# Side-chain recognition between a minibinder and a ubiquinol-cytochrome C chaperone family protein

The starting design was an 89-residue minibinder set against a largely helical surface of a bacterial ubiquinol-cytochrome C chaperone family protein. All structures were computed, and every effect on binding came from calculation rather than experiment.

Target sequence: MFAFLRRRIHAHREPSAGRKLYFAVLAQSRLPAFYGSFGVPDTVDGRFDLVVLHAVLVFRRLRALGPEAALLSDETFEVMTADLDRSVRELGIGDMAVGRRVKAMARAFYGRAQAYESGLSGTESLEDALRRNVYRTVTAPDALVGRLAEYVRAAAAGVGRQSLEDLAAGRPGFPPTPYRAADGS

Starting binder: DDDDDEELIRKIVGAALLLMLAFGGIDLDEALERIDFRIDAAEPDPKKRKKIKKKAKKIAKKLFEALEDDDDDDDALAILALYFLEDDD

Structure prediction before any mutation:
Amino acid sequence: MFAFLRRRIHAHREPSAGRKLYFAVLAQSRLPAFYGSFGVPDTVDGRFDLVVLHAVLVFRRLRALGPEAALLSDETFEVMTADLDRSVRELGIGDMAVGRRVKAMARAFYGRAQAYESGLSGTESLEDALRRNVYRTVTAPDALVGRLAEYVRAAAAGVGRQSLEDLAAGRPGFPPTPYRAADGS
Amino acid sequence: DDDDDEELIRKIVGAALLLMLAFGGIDLDEALERIDFRIDAAEPDPKKRKKIKKKAKKIAKKLFEALEDDDDDDDALAILALYFLEDDD
Repeated sequence: MFAFLRRRIHAHREPSAGRKLYFAVLAQSRLPAFYGSFGVPDTVDGRFDLVVLHAVLVFRRLRALGPEAALLSDETFEVMTADLDRSVRELGIGDMAVGRRVKAMARAFYGRAQAYESGLSGTESLEDALRRNVYRTVTAPDALVGRLAEYVRAAAAGVGRQSLEDLAAGRPGFPPTPYRAADGS
Repeated sequence: DDDDDEELIRKIVGAALLLMLAFGGIDLDEALERIDFRIDAAEPDPKKRKKIKKKAKKIAKKLFEALEDDDDDDDALAILALYFLEDDD
């Protein structure tokens, strides 16, 4: 009974597949390279934007895997939304009514999912989508946006090769960071 | 009891439609199949499972029909998000 109520403190011993997958998304999103050499703002906004970016790639793959991925997809989404909502509450910046907070998170998620899909499919510029949704609070040089776009294309490809079993094990297939350009660095 | 069932249905149906809307649009047959998988995992009692599935599929069909008639995906998303993500504090 009480173990369930304290789940966040002790869950690491036997995490569900959805928790494993979300924590892999979160861990990748927190790698220092994004906030250093990629120039993503190291702010609450920039950290949120990177979590959503990586989560979109994972949910895109889970949808492509079909109905058998529904349990993992829904569980991962529930873990993510609970974590993001808790983070807003703990920072003391969530004075918004519950309905407005939920609506804002859903709009951010849906808008980014559509923008990144259009960018990855080539019907829109991926670089423009990243500038609007990751570099939205700064003026980032085209070179930095381009580097992130190269990373995102590689990440989408890596995630796109993962099986349902890989994802359930918390192995989303993201490239290691720092991601190096092919220019011989 | 029935309130627990309604919260379960809300979360399952809301998540299925919301995630599908975000990624490639809603296919009702796929949504119903996703709902089946989730309810099988969540409810071990066959009689309750059958009752919950019937109610969940009815709601999913009604929501899907309402979303097809709505020209504003942003409003549809907000409705689904409130339906799924609302916390009963």

The binder's helix 1 and the following loop lay against target Phe59, Arg63, Phe77 and Phe109. Its helix 2 covered the target from Pro67 to Asp74, while helix 4 reached the stretch from Gly99 to Tyr110. Each variant carried substitutions in the binder and was compared with the parent sequence, the best design up to that point.

## 1. Ala15Met/Arg34Phe/Phe37Tyr

Ala15, in helix 1, touched target Asp74. In helix 2, Arg34 met target Pro67 and Ala70 near the like-charged Arg63, and Phe37 met target Pro67 and Glu68.

The variant was predicted to bind more loosely than the parent sequence. Met15 reached target Phe77 and Phe34 added target Gly66, but the binder shifted, losing contacts with target Val102, Lys103 and Phe109. That displacement may have outweighed the local gains.

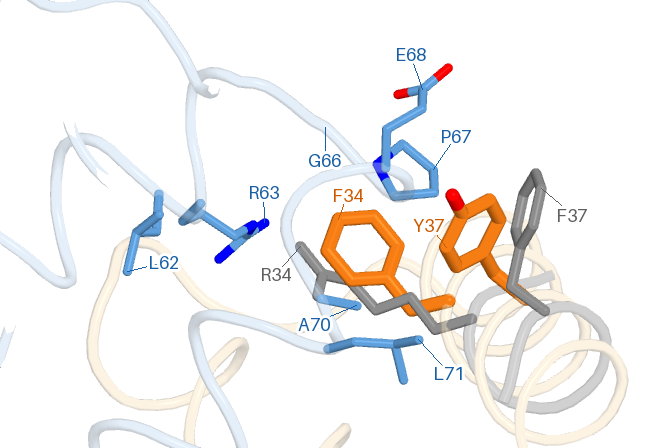
Arg34Phe and Phe37Tyr near target Arg63, Pro67 and Ala70, with old side chains gray, new ones orange and target residues blue. Here and below, any dashes link polar atoms that lie close in one sampled model; the text counts only contacts that most of the models share.

## 2. Ala76Glu

Ala76, in helix 4, had no persistent contact with the target.

The computed effect on binding was strongly unfavorable, and the binder could no longer be placed reliably. The contacts offered no explanation, although another carboxylate in this acidic stretch might have disturbed the helix.

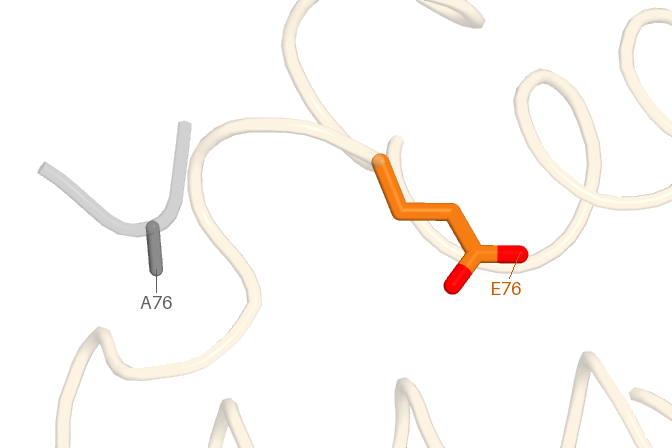
Ala76Glu laid onto the earlier design's pose, with no target residue near enough to be drawn.

## 3. Phe23Tyr/Arg38Leu/Asp87Asn

Phe23, in the loop after helix 1, sat among target Val56, Phe59, Arg60, Arg63, Phe109 and Ala113. Arg38, in helix 2, touched target Leu71 and formed a salt bridge with target Asp74. Asp87, near the C terminus, made no lasting contact.

These substitutions were predicted to reduce affinity sharply, leaving no dependable binding geometry. A hydroxyl in a mostly nonpolar pocket and the removal of a salt bridge were both plausible causes.

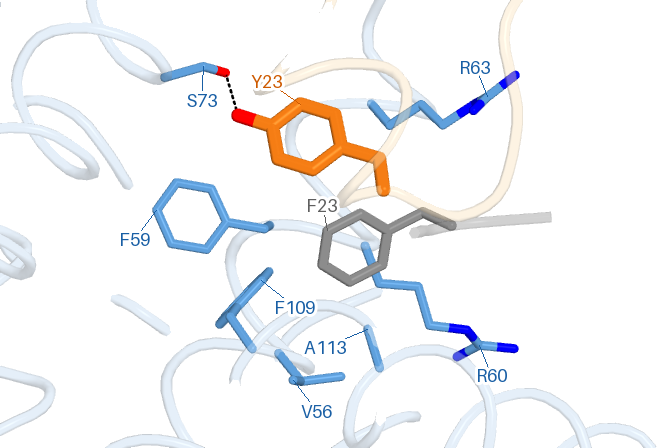
Phe23Tyr among target Val56, Phe59, Phe109 and Ala113.

## 4. Leu18Tyr/Phe23Trp/Arg34Asn

Leu18, in helix 1, rested on target Phe77. Phe23 occupied its pocket, and Arg34 lay across target Pro67 and Ala70.

Modelled binding was far looser, with no settled arrangement of the chains. Tryptophan may have been too large for the pocket, but its effect could not be separated from the others.

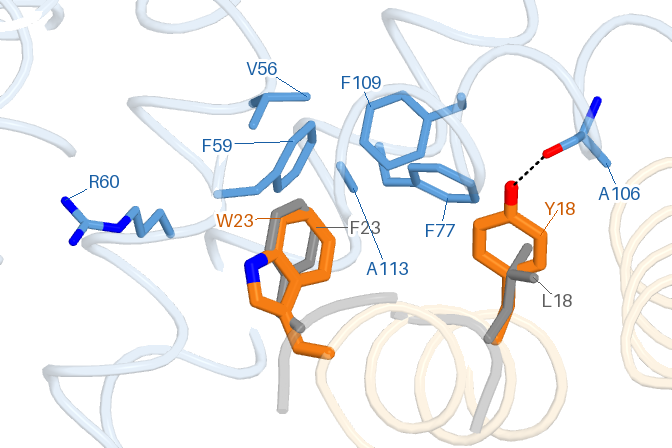
Phe23Trp and Leu18Tyr near target Phe59, Phe77 and Phe109.

## 5. Glu33Leu

Glu33, in helix 2, lay against target Pro67.

The predicted effect on binding was unfavorable. Leu33 kept the proline contact, while binder Leu82 parted from target Val102 some distance away. A nonpolar side chain would ordinarily suit proline, so the local contacts did not account for the result.

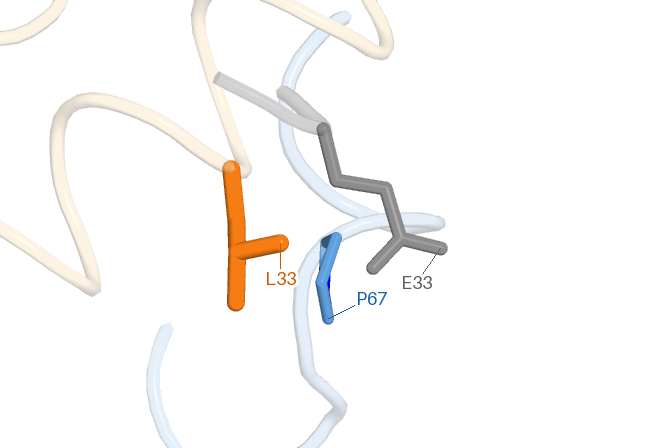
Glu33Leu beside target Pro67.

## 6. Phe23Lys/Phe37Pro/Leu77Tyr

Phe23 filled the pocket beside target Phe59, and Phe37 covered target Pro67 and Glu68. Leu77, in helix 4, touched target Ala106, Arg107 and Tyr110.

The combination was predicted to reduce affinity greatly, and the binder's position became uncertain. Lysine would have brought positive charge into a nonpolar pocket edged by arginines, and proline could have disrupted helix 2.

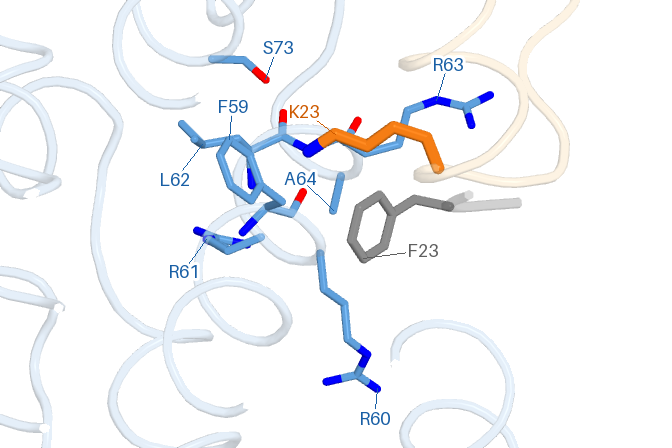
Phe23Lys laid onto the earlier design's pose, near target Phe59, Arg60 and Arg63.

## 7. Gly25Gln

Gly25, in the loop after helix 1, made a backbone hydrogen bond with target Arg63.

The variant was expected to bind much more loosely, and no trustworthy complex emerged. Glycine permits backbone angles that strain other residues, and the loop may have needed these to present its backbone to the arginine.

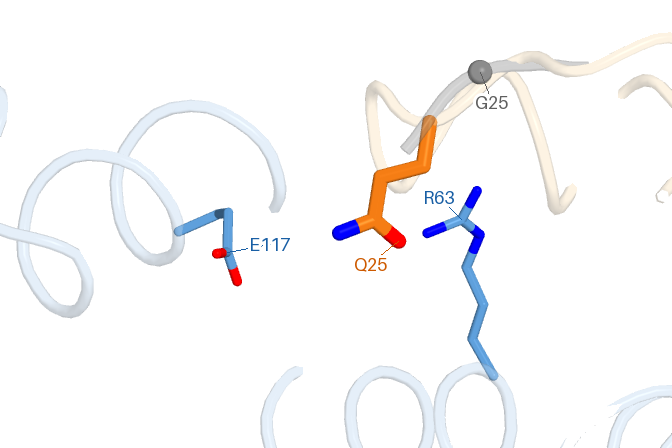
Gly25Gln near target Arg63 and Glu117.

## 8. Met20Leu/Glu33Ile/Phe37Ile

Met20, in helix 1, touched target Arg63 and hydrogen-bonded to it through the backbone. Glu33 and Phe37 both met target Pro67, with Phe37 also touching target Glu68.

The computed effect on binding was favorable, and this variant became the parent sequence. Leu20 and Ile33 retained their predecessors' contacts, while Ile37 exchanged target Glu68 for Leu71. Helix 4 lost contacts with target Val102 and Ala106. A better aliphatic match to the target's Pro67 and Leu71 was a possible explanation, though no substitution could be credited individually.

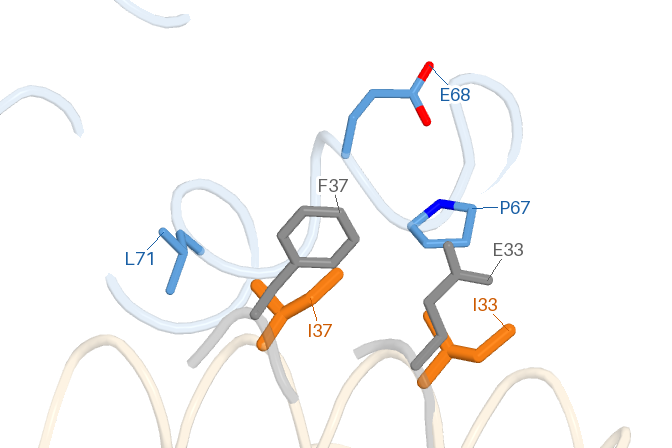
Phe37Ile and Glu33Ile against target Pro67, Glu68 and Leu71.

## 9. Leu19Met

Leu19, in helix 1, nestled among target Phe59, Phe77 and Phe109.

The substitution was predicted to reduce affinity. Met19 touched the same rings, and binder Ala22 regained a backbone hydrogen bond with target Gln114, so the contacts did not explain the decline. Flexible methionine may have fitted less snugly than branched leucine.

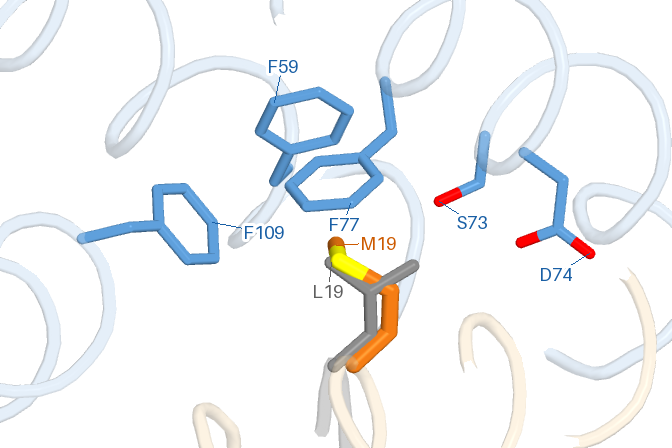
Leu19Met among target Phe59, Phe77 and Phe109.

## 10. Phe23Leu/Leu82Met/Phe84Ile

Phe23 spanned its pocket from target Val56 to Ala113. In helix 4, Leu82 now had no regular partner, and Phe84 touched target Phe77.

Predicted binding was looser than that of the parent sequence. Leu23 kept only target Phe59 and Arg63, Ile84 lost its hold on the target, and Met82 reached target Lys103. The new contact apparently could not compensate for replacing the aromatic rings with smaller groups.

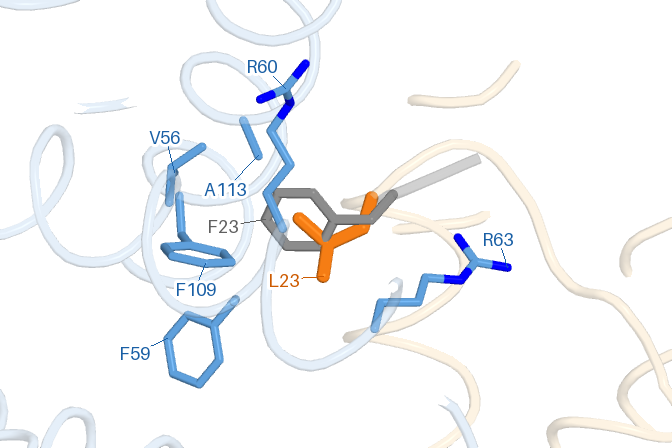
Phe23Leu among target Val56, Phe59, Arg63 and Phe109.

## 11. Phe23Tyr/Leu77Ala/Asp88Glu

Phe23 sat in its pocket, Leu77 leaned on target Arg107 and Tyr110, and Asp88, in the tail, had no stable contact.

The modelled effect on binding was markedly unfavorable, with no reliable placement of the binder. Tyrosine at position 23 was again suspect, but shortening Leu77 would also have removed nonpolar surface.

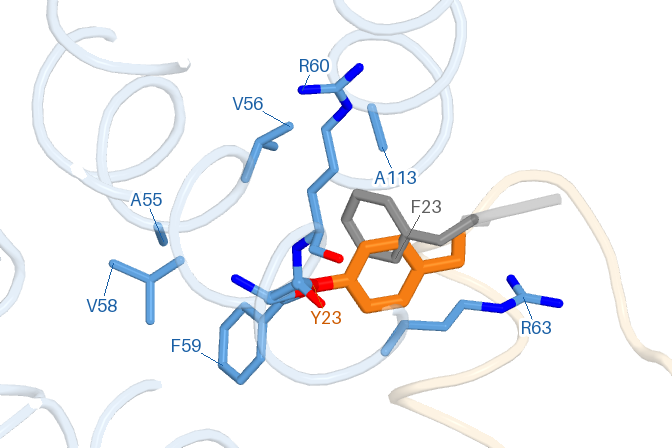
Phe23Tyr near target Val56, Phe59, Arg63 and Ala113.

## 12. Ala41Pro/Leu77Gly/Asp88Asn

Ala41, in helix 2, touched target Leu71. Leu77 met target Arg107 and Tyr110, while Asp88 had no consistent partner.

The variant was predicted to lose much of its affinity, and its orientation on the target was unresolved. Proline and glycine both tend to destabilize helices, so the binder's own fold may have suffered.

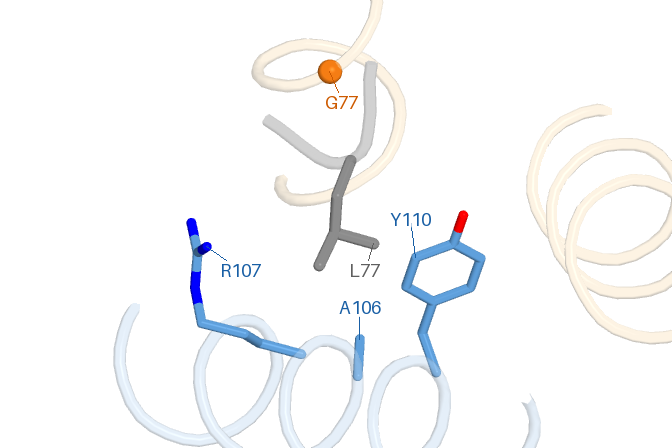
Leu77Gly laid onto the earlier design's pose, facing target Ala106, Arg107 and Tyr110.

## 13. Leu85Phe

Leu85, just beyond helix 4, touched target Gly99.

The variant was predicted to bind more tightly and became the parent sequence. Phe85 lay against target Thr81 and Val102, suggesting that the broader ring covered nonpolar surface that leucine had not held. Elsewhere, the binder gained contacts with target Ser73, Ala106 and Gln114, while its Leu19 left target Phe109 and its Ile37 left target Leu71.

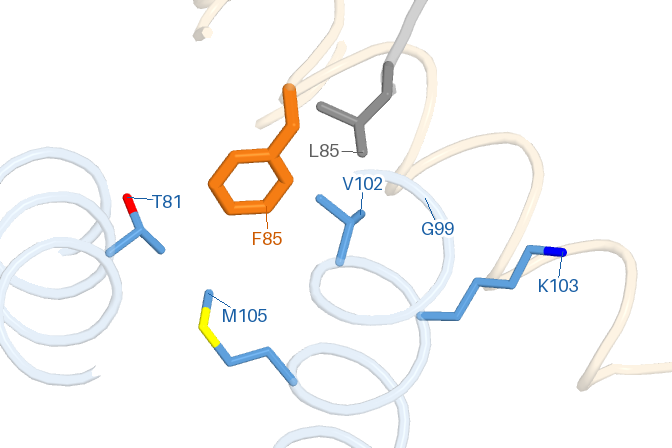
Leu85Phe near target Thr81, Gly99 and Val102.

## 14. Phe23Leu

Phe23 still touched target Val56, Phe59, Arg60, Arg63, Phe109 and Ala113, with a backbone hydrogen bond to Arg63.

The computed effect on binding was unfavorable. Leu23 preserved the hydrogen bond and the packing against target Phe59 and Arg63, but lost the rest, and nearby contacts rearranged. Made alone, this substitution suggested that nonpolar character was insufficient and that the pocket needed the reach of a phenyl ring.

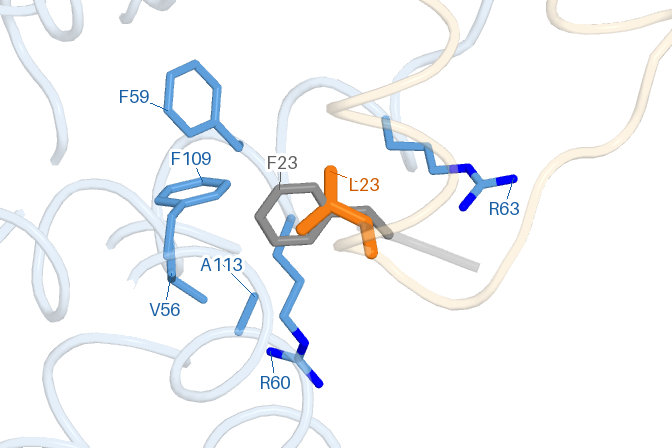
Phe23Leu in the pocket lined by target Val56, Phe59, Phe109 and Ala113.

## 15. Leu20Lys/Arg34Tyr/Leu77Arg

Leu20 lay against target Arg63. Arg34 touched target Pro67 and Ala70 and hydrogen-bonded to the backbone of target Gly66. Leu77 met target Ala106, Arg107 and Tyr110.

These substitutions were predicted to reduce affinity severely, and no credible complex formed. Lys20 and Arg77 would each have faced a target arginine, making repulsion a plausible cause, alongside the loss of Arg34's hydrogen bond.

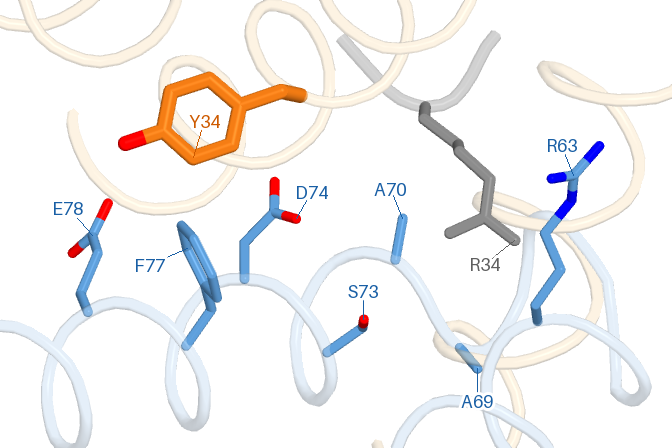
Arg34Tyr laid onto the earlier design's pose, near target Arg63, Ala70 and Asp74.

## 16. Ala16Leu/Ala22Gly/Phe85Met

In helix 1, Ala16 grazed target Asp74, and Ala22 touched target Phe109 while its backbone bonded to target Gln114. Phe85 covered target Thr81 and Val102.

Expected binding was far looser, and the binder found no definite position. Crowding by leucine, a helix loosened by glycine and loss of the ring could each have contributed.

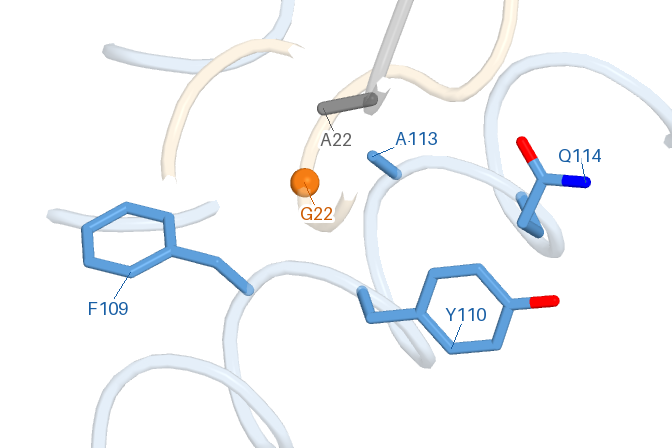
Ala22Gly beside target Phe109, Tyr110 and Gln114.

## 17. Ala15Asn/Phe23Tyr/Arg34Ser

Ala15 touched target Asp74 and Phe77, Phe23 occupied its pocket, and Arg34 contacted target Gly66, Pro67 and Ala70.

The predicted effect on binding was strongly unfavorable, leaving the geometry in doubt. Every variant with Tyr23 had now behaved this way, consistent with a poorly accommodated hydroxyl, although tyrosine was never tried alone.

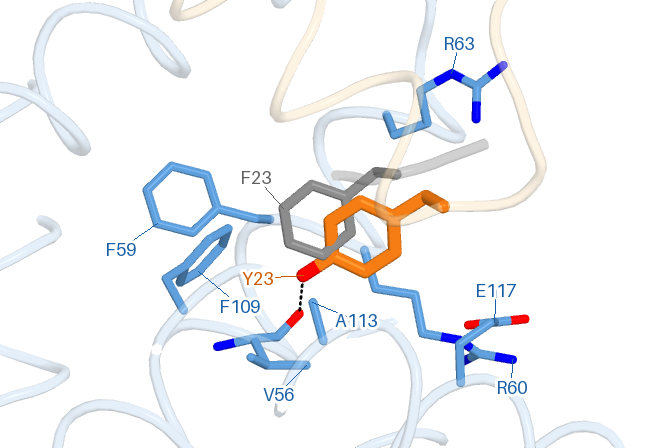
Phe23Tyr near target Val56, Phe59, Phe109 and Glu117.

## 18. Leu18Phe

Leu18, in helix 1, touched only target Phe77.

The substitution was predicted to enhance affinity and was retained. Phe18 kept that contact and extended to target Phe109 and Tyr110. Joining this aromatic cluster probably outweighed the contacts lost by binder Ala15 with target Asp74, and by binder Leu77 with target Ala106 and Arg107.

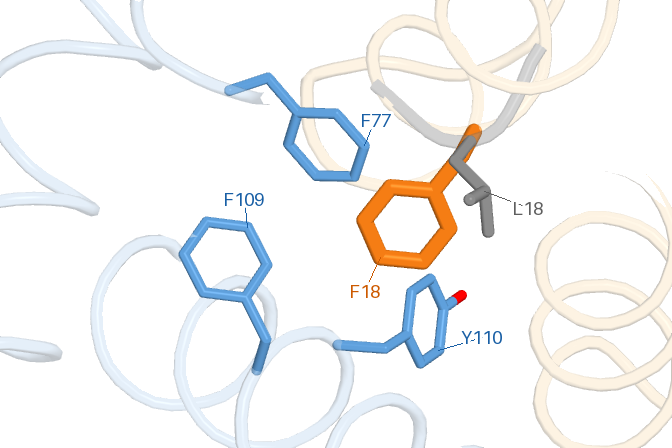
Leu18Phe among target Phe77, Phe109 and Tyr110.

## The final design and the target's preferences

The best design carried Leu18Phe/Met20Leu/Glu33Ile/Phe37Ile/Leu85Phe. It was predicted to bind far better than the starting design, through a confidently modelled interface.

Final binder: DDDDDEELIRKIVGAALFLLLAFGGIDLDEALIRIDIRIDAAEPDPKKRKKIKKKAKKIAKKLFEALEDDDDDDDALAILALYFFEDDD

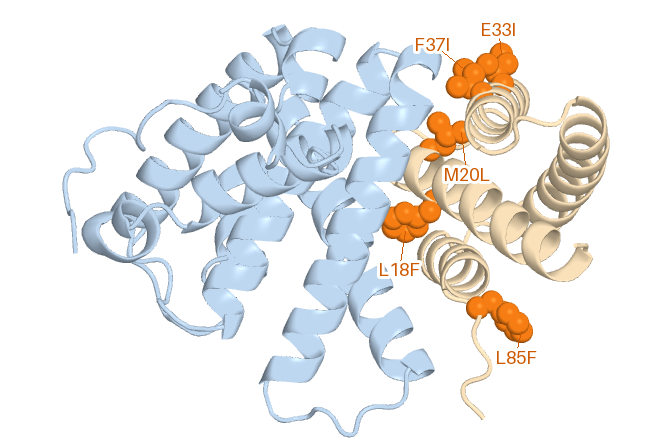
The final complex, with the target pale blue, the binder pale orange and side chains that differ from the start as orange spheres.

The predictions favored a nonpolar core in the binder: Phe23 in the pocket between target Phe59 and Phe109, Phe18 in the target's aromatic cluster, and leucine rather than methionine at position 19. Phenylalanine was also preferred to leucine at position 85. Leu20, Ile33 and Ile37 were favored as a set, with the isoleucines over target Pro67.

Around this core, the models kept the binder's Leu20, Phe23 and Gly25 backbones hydrogen-bonded to target Arg63, which also formed a salt bridge with binder Glu30. They favored keeping glycine at position 25 and alanine at position 76, which ultimately lay against target Tyr110, and disfavored leucine at positions 23 and 33. Less certainly, because these changes came only in combinations, they argued against polar or oversized residues at position 23, new positive charges facing the target's arginines, and proline or glycine within the binder's helices.